User: The target is a DUF86 domain-containing protein.

Target sequence: MRRDIKLYVNDILDAILAIEKFVEGMNFEKFKRDDKTSSAVIRKFEIIGEATKHIPDEIRQKYPNIPWKEMAGFRDKLIHFYFGIKYELVWNTIKIELPELKNKIEKVLKELGGE

Starting binder: DVVQHRLDLLAFLIAGAENAEDAKEYADALLENYKEAKAKGVKFSKEKVLQFLRLEILFVKNSDEHGPKIKKEVLEILEKLIEKIKAQ

Predicted structure:
């Protein structure tokens, strides 16, 4: 088993946990106005995207219910929207997608660790 | 709204895809999710989906993010998807 894969999966989980902590107690209006927090969240999504690109197809195929391609796509798009950040899209991704993704990534990490 | 967000996210990913194969996969997924939600009677706005897709077309047209070949292919995929959604 490759330690590099576990490190990348752990990087994804750590980034998700950081995003959850950053937006704790916020609503959309507070998030949209808080440039420091929204910039930090975007940085974490970039880390998720970059780490995902290092997950080999062998692992991705073992967990087909994880949206690997979608996750990898976040790296470049969030950077390119620096002056036109789609705050609603980012916020809804946090609220709708991240809880399920966290659970799935935790499972991957445990199964890699148990091998 | 979970369905509306999912459709908007897929539209965003089509516009930003690094190659035509990925763009086509995202577009196929968008259409599949759209049809499934409609068949199940889930409430969402067809007009908002079309409006968001048109905004993504404008983004791609005004962006230097893609090479000319990929830009053309992504625009064709988005335009075809709009026609398929209109037919629903």
């Amino acid at each position: 088993m490759r330690r590099d894969i576990k490190l990348y999966v752990n990087d994804i989980l750590d980034a998700i946990l950081a995003i959850e902590k950053f937006v704790e107690g916020m609503n959309f209006e507070k998030f949209k106005r808080d440039d420091k927090t929204s910039s930090a969240v975007i940085r974490k999504f970039e880390i998720i995207g970059e780490a995902t690109k290092h997950i080999p197809d062998e692992i991705r195929q073992k967990y087909p219910n994880i949206p690997w391609k979608e996750m990898a796509g976040f790296r470049d798009k969030l950077i390119h929207f620096y002056f036109g950040i789609k705050y609603e899209l980012v916020w809804n991704t946090i609220k709708i997608e991240l809880p399920e993704l966290k659970n799935k990534i935790e499972k991957v990490l445990k199964e890699l660790g148990g091998e | 709204d979970v369905v509306q967000h999912r459709l908007d996210l897929l539209a965003f990913l089509i516009a930003g895809a690094e190659n035509a194969e990925d763009a086509k996969e995202y577009a196929d997924a968008l259409l599949e999710n759209y049809k499934e939600a409609k068949a199940k009677g889930v409430k969402f706005s067809k007009e908002k989906v079309l409006q968001f897709l048109r905004l993504e077309i404008l983004f791609v047209k005004n962006s230097d993010e893609h090479g000319p070949k990929i830009k053309k292919e992504v625009l064709e995929i988005l335009e075809k998807l709009i026609e398929k959604i209109k037919a629903q």

Advisor: All structures and binding outcomes here are computed predictions that only experiments could confirm.

User: Would changing the binder's L to V at position 9 and F to N at position 12 likely compromise its hold?

Advisor: Yes, the predicted hold weakens. In the binder's first helix, L9 rests against target F74 and L89, and F12 against target K86 and L89. The candidate has no reliably modelled placement. Smaller or more polar side chains probably cover this patch poorly, though neither edit can be singled out.

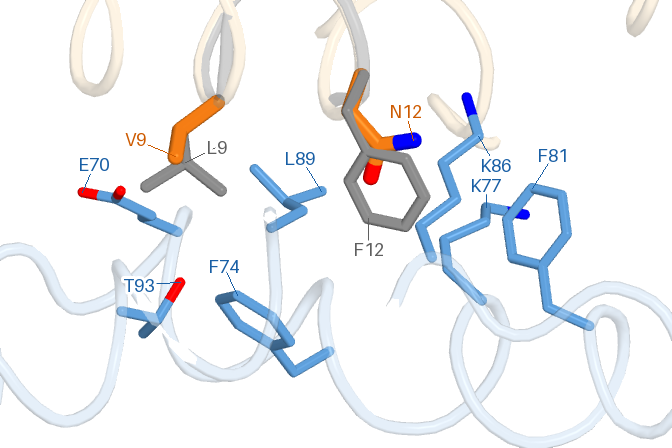
L to V at position 9 and F to N at position 12 are overlaid on the earlier pose, with old side chains gray, new ones orange, and target residues including F74, K86 and L89 blue. Throughout, dashed lines are the polar contacts of just the one model drawn; the text counts only contacts that most of the models share.

User: Is the candidate with G to L at position 16 predicted to be the better binder?

Advisor: No, it is predicted worse. Binder G16 makes no consistent contact, and with leucine the binding arrangement becomes uncertain. There may be too little room for a larger side chain.

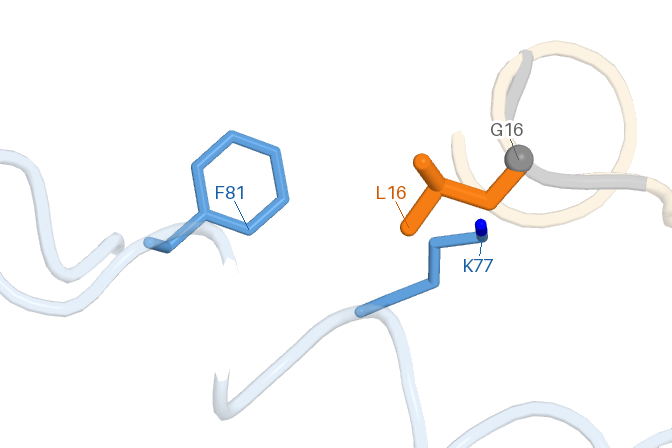
G to L at position 16 is overlaid on the earlier pose near target K77 and F81.

User: Is E to K at position 18 worth synthesizing, judging by predicted affinity?

Advisor: No, it is predicted to bind worse. Binder E18, in a loop, forms salt bridges with target K53 and R75. The candidate cannot be placed with confidence, but those positive residues would plausibly repel lysine.

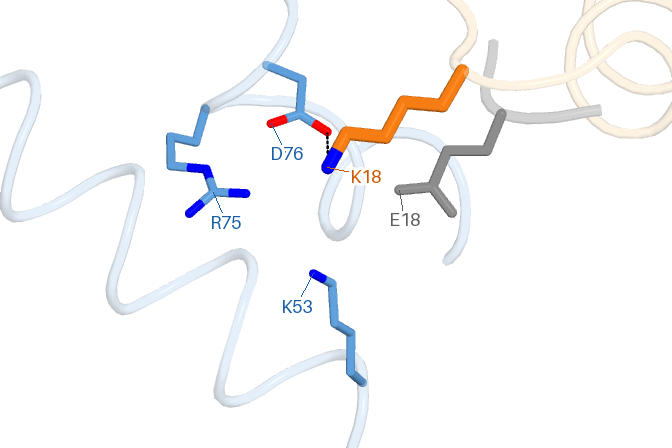
E to K at position 18 is shown with target K53, R75 and D76.

User: Would H to F at position 5, R to K at position 6 and L to F at position 30 loosen the hold?

Advisor: Yes, that is the prediction. Binder H5 lies against target N92, T93, I96 and E97, binder R6 pairs with target E70, and binder L30 has no regular contact. No clear pose emerges. Disturbing either first-helix contact could explain the loss.

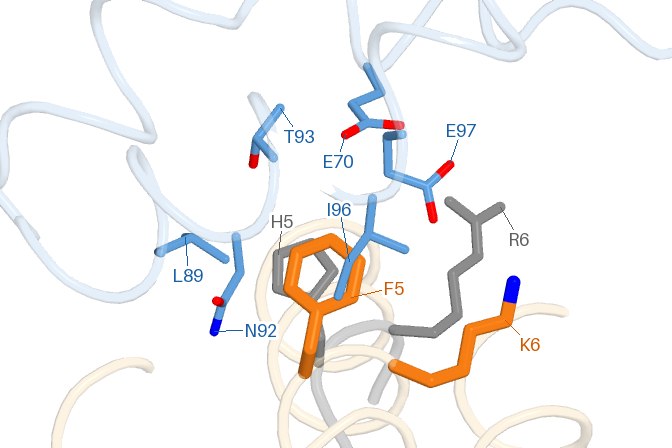
H to F at position 5 and R to K at position 6 appear with target E70, N92, T93, I96 and E97.

User: Do E to L at position 18 and L to E at position 58 make a better binder?

Advisor: Yes, this candidate is predicted better and becomes the current lead. Binder position 18 trades its salt bridges for packing against target D76, while position 58 stays out of contact. Binder F12 gains a backbone hydrogen bond to target K77, binder L13 reaches target F74, and target K77 switches its salt bridge from binder E65 to E56. The interface may settle into a better fit, but neither edit is tested alone.

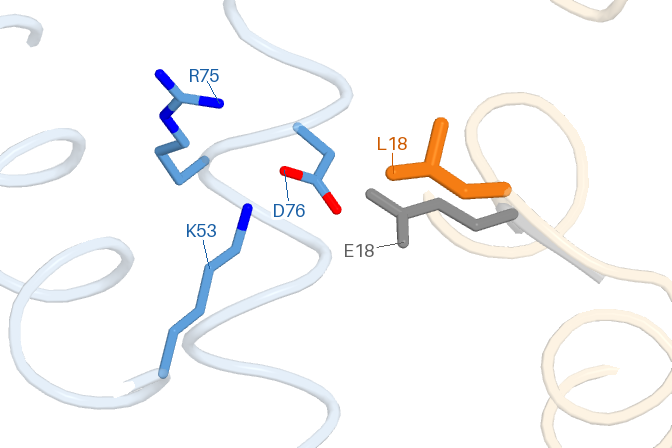
E to L at position 18 is shown with target K53, R75 and D76.

User: Is E to M at position 65 worth making?

Advisor: Yes, predicted binding improves greatly, making this the current lead. Both side chains reach from a binder loop to target H80, and binder R6 gains a salt bridge to target E97. Flexible, uncharged methionine probably suits the histidine ring better than a glutamate that has lost its charged partner.

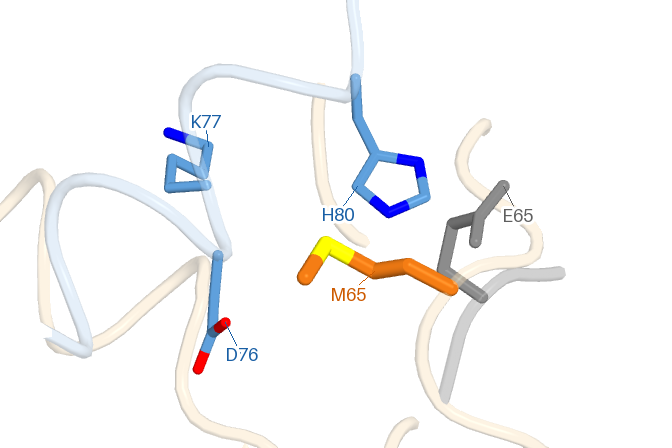
E to M at position 65 is shown with target D76, K77 and H80.

User: Would D to N at position 8, L to F at position 10 and L to R at position 13 compromise the hold?

Advisor: Yes, severely, according to the prediction. Binder D8 and L10 only graze the target, whereas L13 nestles against target E70, G73 and F74. Arginine may fit that partly nonpolar surface badly, though three edits and no dependable pose leave the cause open.

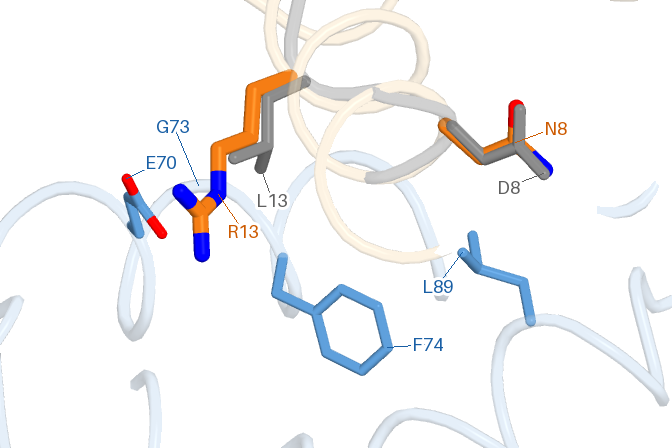
L to R at position 13 and D to N at position 8 are overlaid on the earlier pose near target E70, G73, F74 and L89.

User: Is Y to A at position 26 predicted to bind better?

Advisor: No, it is predicted far worse. Y26, in the binder's second helix, leans on target K69 and hydrogen bonds to its backbone. Alanine lacks both the ring and the hydroxyl, which probably explains why no convincing pose remains.

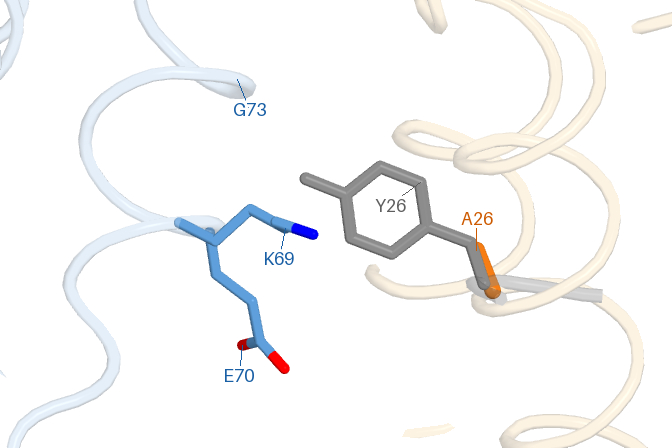
Y to A at position 26 is shown with target K69, E70 and G73.

User: Is a candidate with L to F at position 7, Y to S at position 26 and M to Y at position 65 worth synthesizing?

Advisor: No, it is expected to bind much worse. Binder position 7 remains out of contact, and Y65 touches target K77 as well as H80. Binder S26 loses tyrosine's grip on target K69, and binder D22 stops packing there too. This echoes the alanine result, although the other edits may contribute.

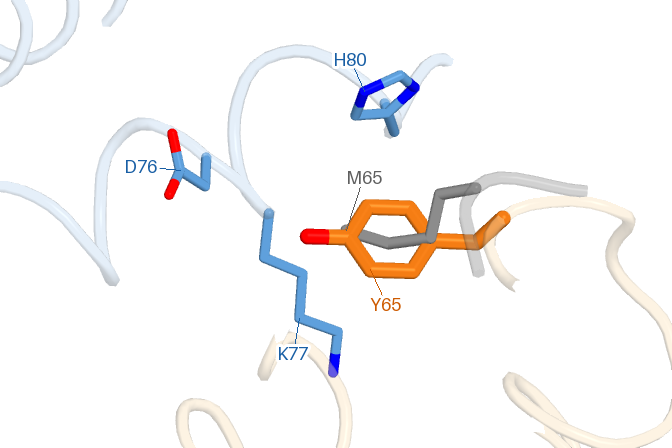
M to Y at position 65 is shown with target D76, K77 and H80.

User: Would L to E at position 13, E to D at position 56 and D to T at position 64 weaken the hold?

Advisor: Yes, the predicted hold falls sharply, with no trustworthy pose. Binder E13 would put a negative charge where leucine meets target E70 and F74. The shorter binder D56 might miss glutamate's salt bridges to target K77 and K86. Binder D64 has no stable contact to lose.

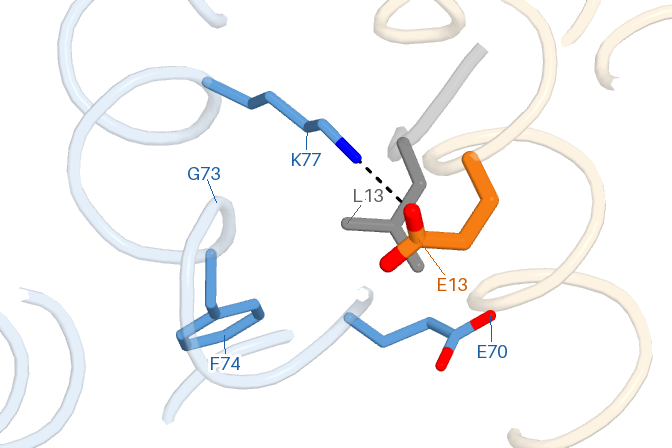
L to E at position 13 is shown with target E70, G73 and F74.

User: Do V to I at position 3, F to V at position 12 and N to T at position 62 give a better binder?

Advisor: No, it is predicted far worse, and its placement is unresolved. Binder V3 has no consistent partner and N62 just brushes target Y82, but binder F12 spans target F74, K77, K86 and L89. Losing that broad ring is the likeliest cause.

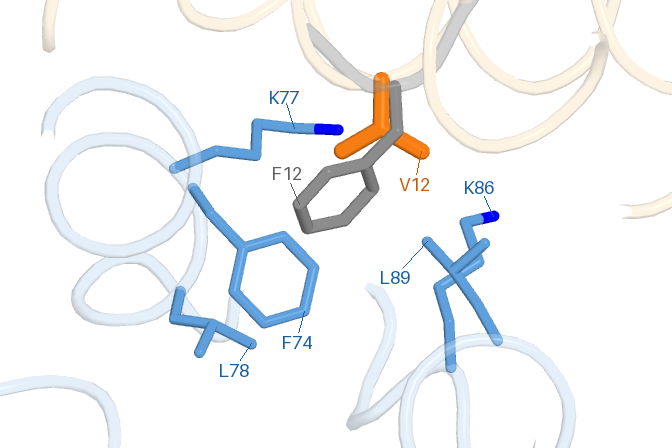
F to V at position 12 is overlaid on the earlier pose near target F74, K77, K86 and L89.

User: Is A to G at position 15 worth making, going by its expected affinity?

Advisor: Probably not; predicted binding is about unchanged, so the current lead keeps alanine. Either residue only skims target K77. Binder L9 picks up target L89 while binder L18 loses target D76.

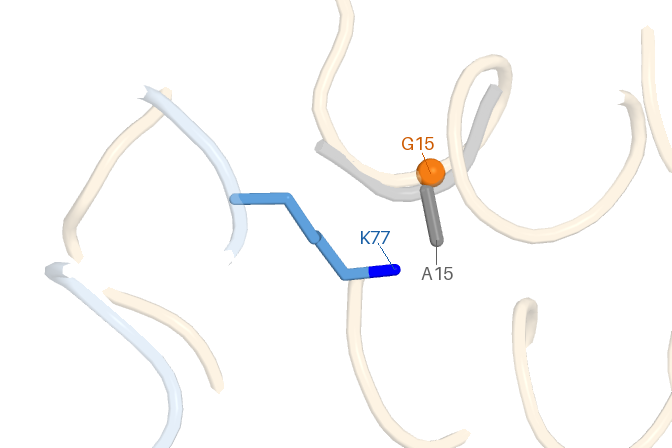
A to G at position 15 is shown with target K77.

User: Would H to F at position 5 alone compromise the hold?

Advisor: Yes, the modelled hold is weaker. Phenylalanine keeps histidine's packing and adds target L89, but cannot hydrogen bond to target E97. Binder R6 also loses its salt bridge to that glutamate. Polar pairing seems to matter more here than extra nonpolar surface.

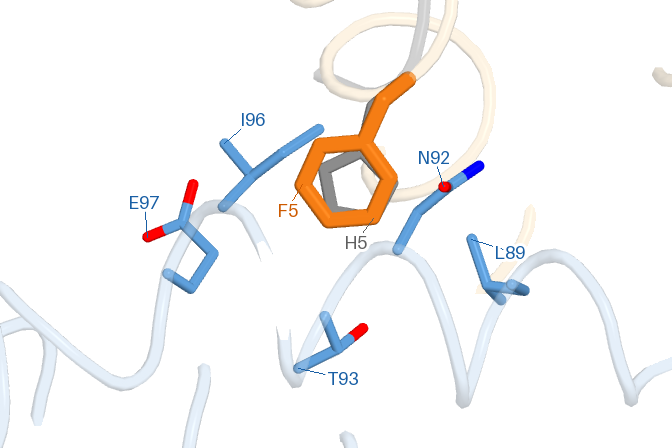
H to F at position 5 is shown with target L89, N92, T93, I96 and E97.

User: Is the candidate with D to W at position 8, L to I at position 9 and M to H at position 65 the better binder?

Advisor: No, it is predicted much worse. Binder W8 covers target E88 and L89, binder position 9 shifts from target F74 to E97, and binder H65 still meets target H80. Binder H5 moves its hydrogen bond from target E97 to T93, and binder F52 leaves target K86. The new packing apparently fails to offset these rearrangements.

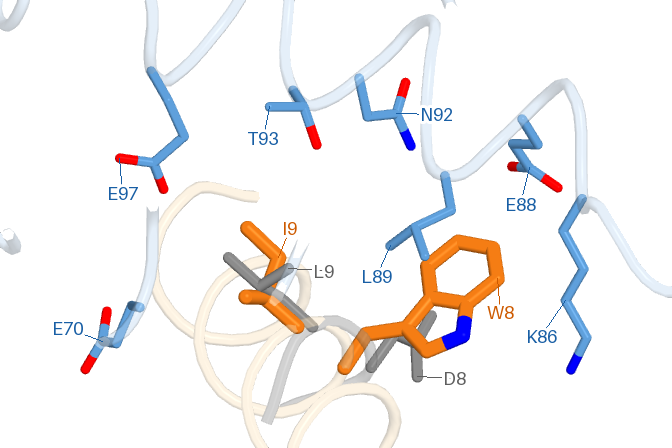
L to I at position 9 and D to W at position 8 appear with target E88, L89 and E97.

User: Are F to R at position 12, F to Y at position 52 and D to V at position 64 worth synthesizing together?

Advisor: No, computed binding is far weaker, without a settled pose. Binder F12 and F52 both touch target K86, while binder D64 has no steady partner. Arginine would replace an aromatic ring with positive charge near target K77 and K86, a plausible but unisolated cause.

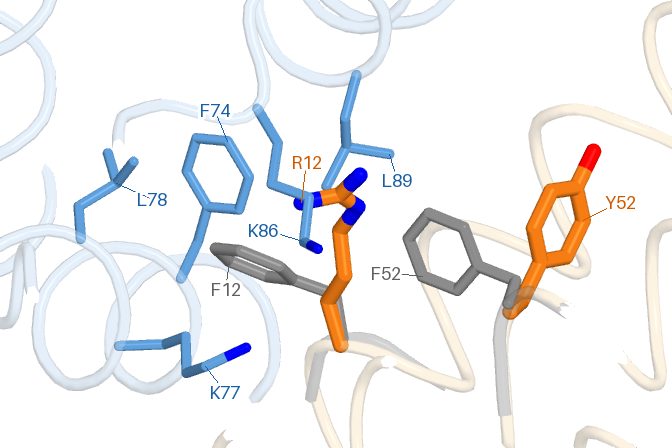
F to R at position 12 and F to Y at position 52 are overlaid on the earlier pose near target F74, K77 and K86.

User: Would G to D at position 16 loosen the hold?

Advisor: Yes, a large loss is predicted, and the placement becomes unclear. In the current lead, G16 lightly touches target D76 and K77. Since leucine also fares poorly, crowding is a likely reason, perhaps compounded by repulsion from target D76.

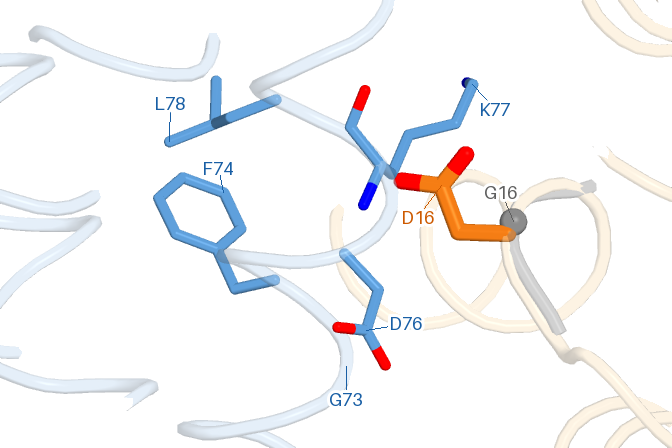
G to D at position 16 is overlaid on the earlier pose near target G73, D76 and K77.

User: Do V to E at position 2, N to S at position 62 and M to Y at position 65 improve the binder?

Advisor: No, it is predicted far worse. Binder E2 still meets the nonpolar target I96, binder S62 loses a faint contact with target Y82, and binder Y65 again touches target K77 and H80. These modest contact changes do not explain so large a drop.

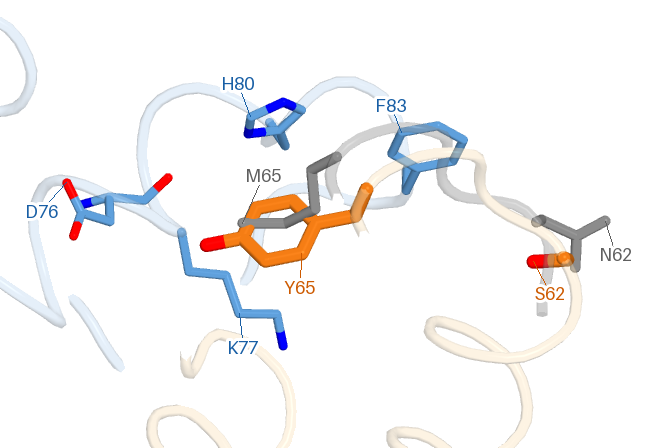
M to Y at position 65 and N to S at position 62 appear with target K77, H80 and F83.

User: Is a candidate with L to K at position 9, A to G at position 15 and L to E at position 55 worth making?

Advisor: Yes, it is predicted to bind better and becomes the current lead. Binder K9 lies along target F74 and L89 and takes over the salt bridge to target E97 from binder R6. Where leucine only grazes target K86, binder E55 forms a salt bridge, replacing that of binder E56. Binder K48 also pairs with target E88. Binder G15 still skims target K77 and is neutral alone, so the gain probably comes from one or both new charges.

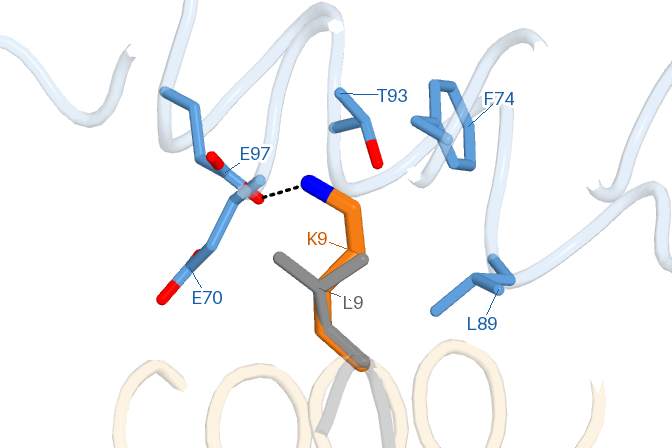
L to K at position 9 is shown with target F74, L89 and E97.

User: Which candidate ranks best overall?

Advisor: That last one, predicted to bind far better than the start. It carries K9, G15, L18, E55, E58 and M65.

Its sequence: DVVQHRLDKLAFLIGGALNAEDAKEYADALLENYKEAKAKGVKFSKEKVLQFLREEIEFVKNSDMHGPKIKKEVLEILEKLIEKIKAQ

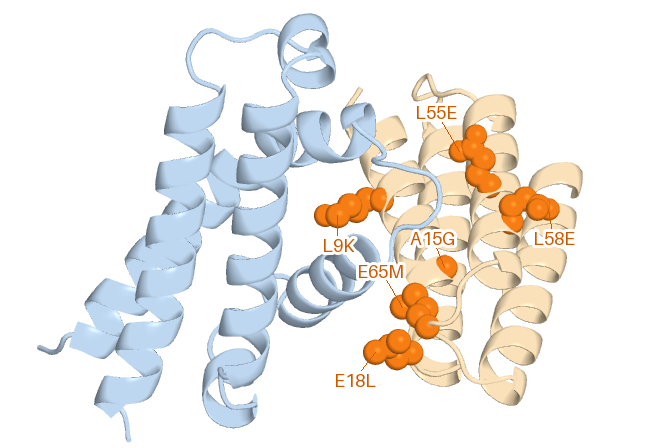
The whole final complex shows the target in pale blue, the binder in pale orange, and side chains that differ from the start as orange spheres.

User: What does this target want from a binder?

Advisor: The predictions favor a nonpolar center, with the binder's aromatic F12 and aliphatic L13 around target F74, though that evidence comes from combined edits. Single edits support binder Y26 against target K69, binder H5 hydrogen bonding to target E97, and methionine over glutamate at binder position 65 beside target H80.

Around that center, the predictions favor complementary charges: binder R6, K9 and K48 for target E70, E97 and E88, binder D22 and E25 for target K69, and binder E55 and E56 for target K86 and K77.

On the binder, they disfavor enlarging G16, placing lysine at position 18, shrinking Y26 or replacing H5 with a nonpolar ring. Candidates that lose the ring at position 12 or put a charge at position 13 are also consistently predicted to bind worse.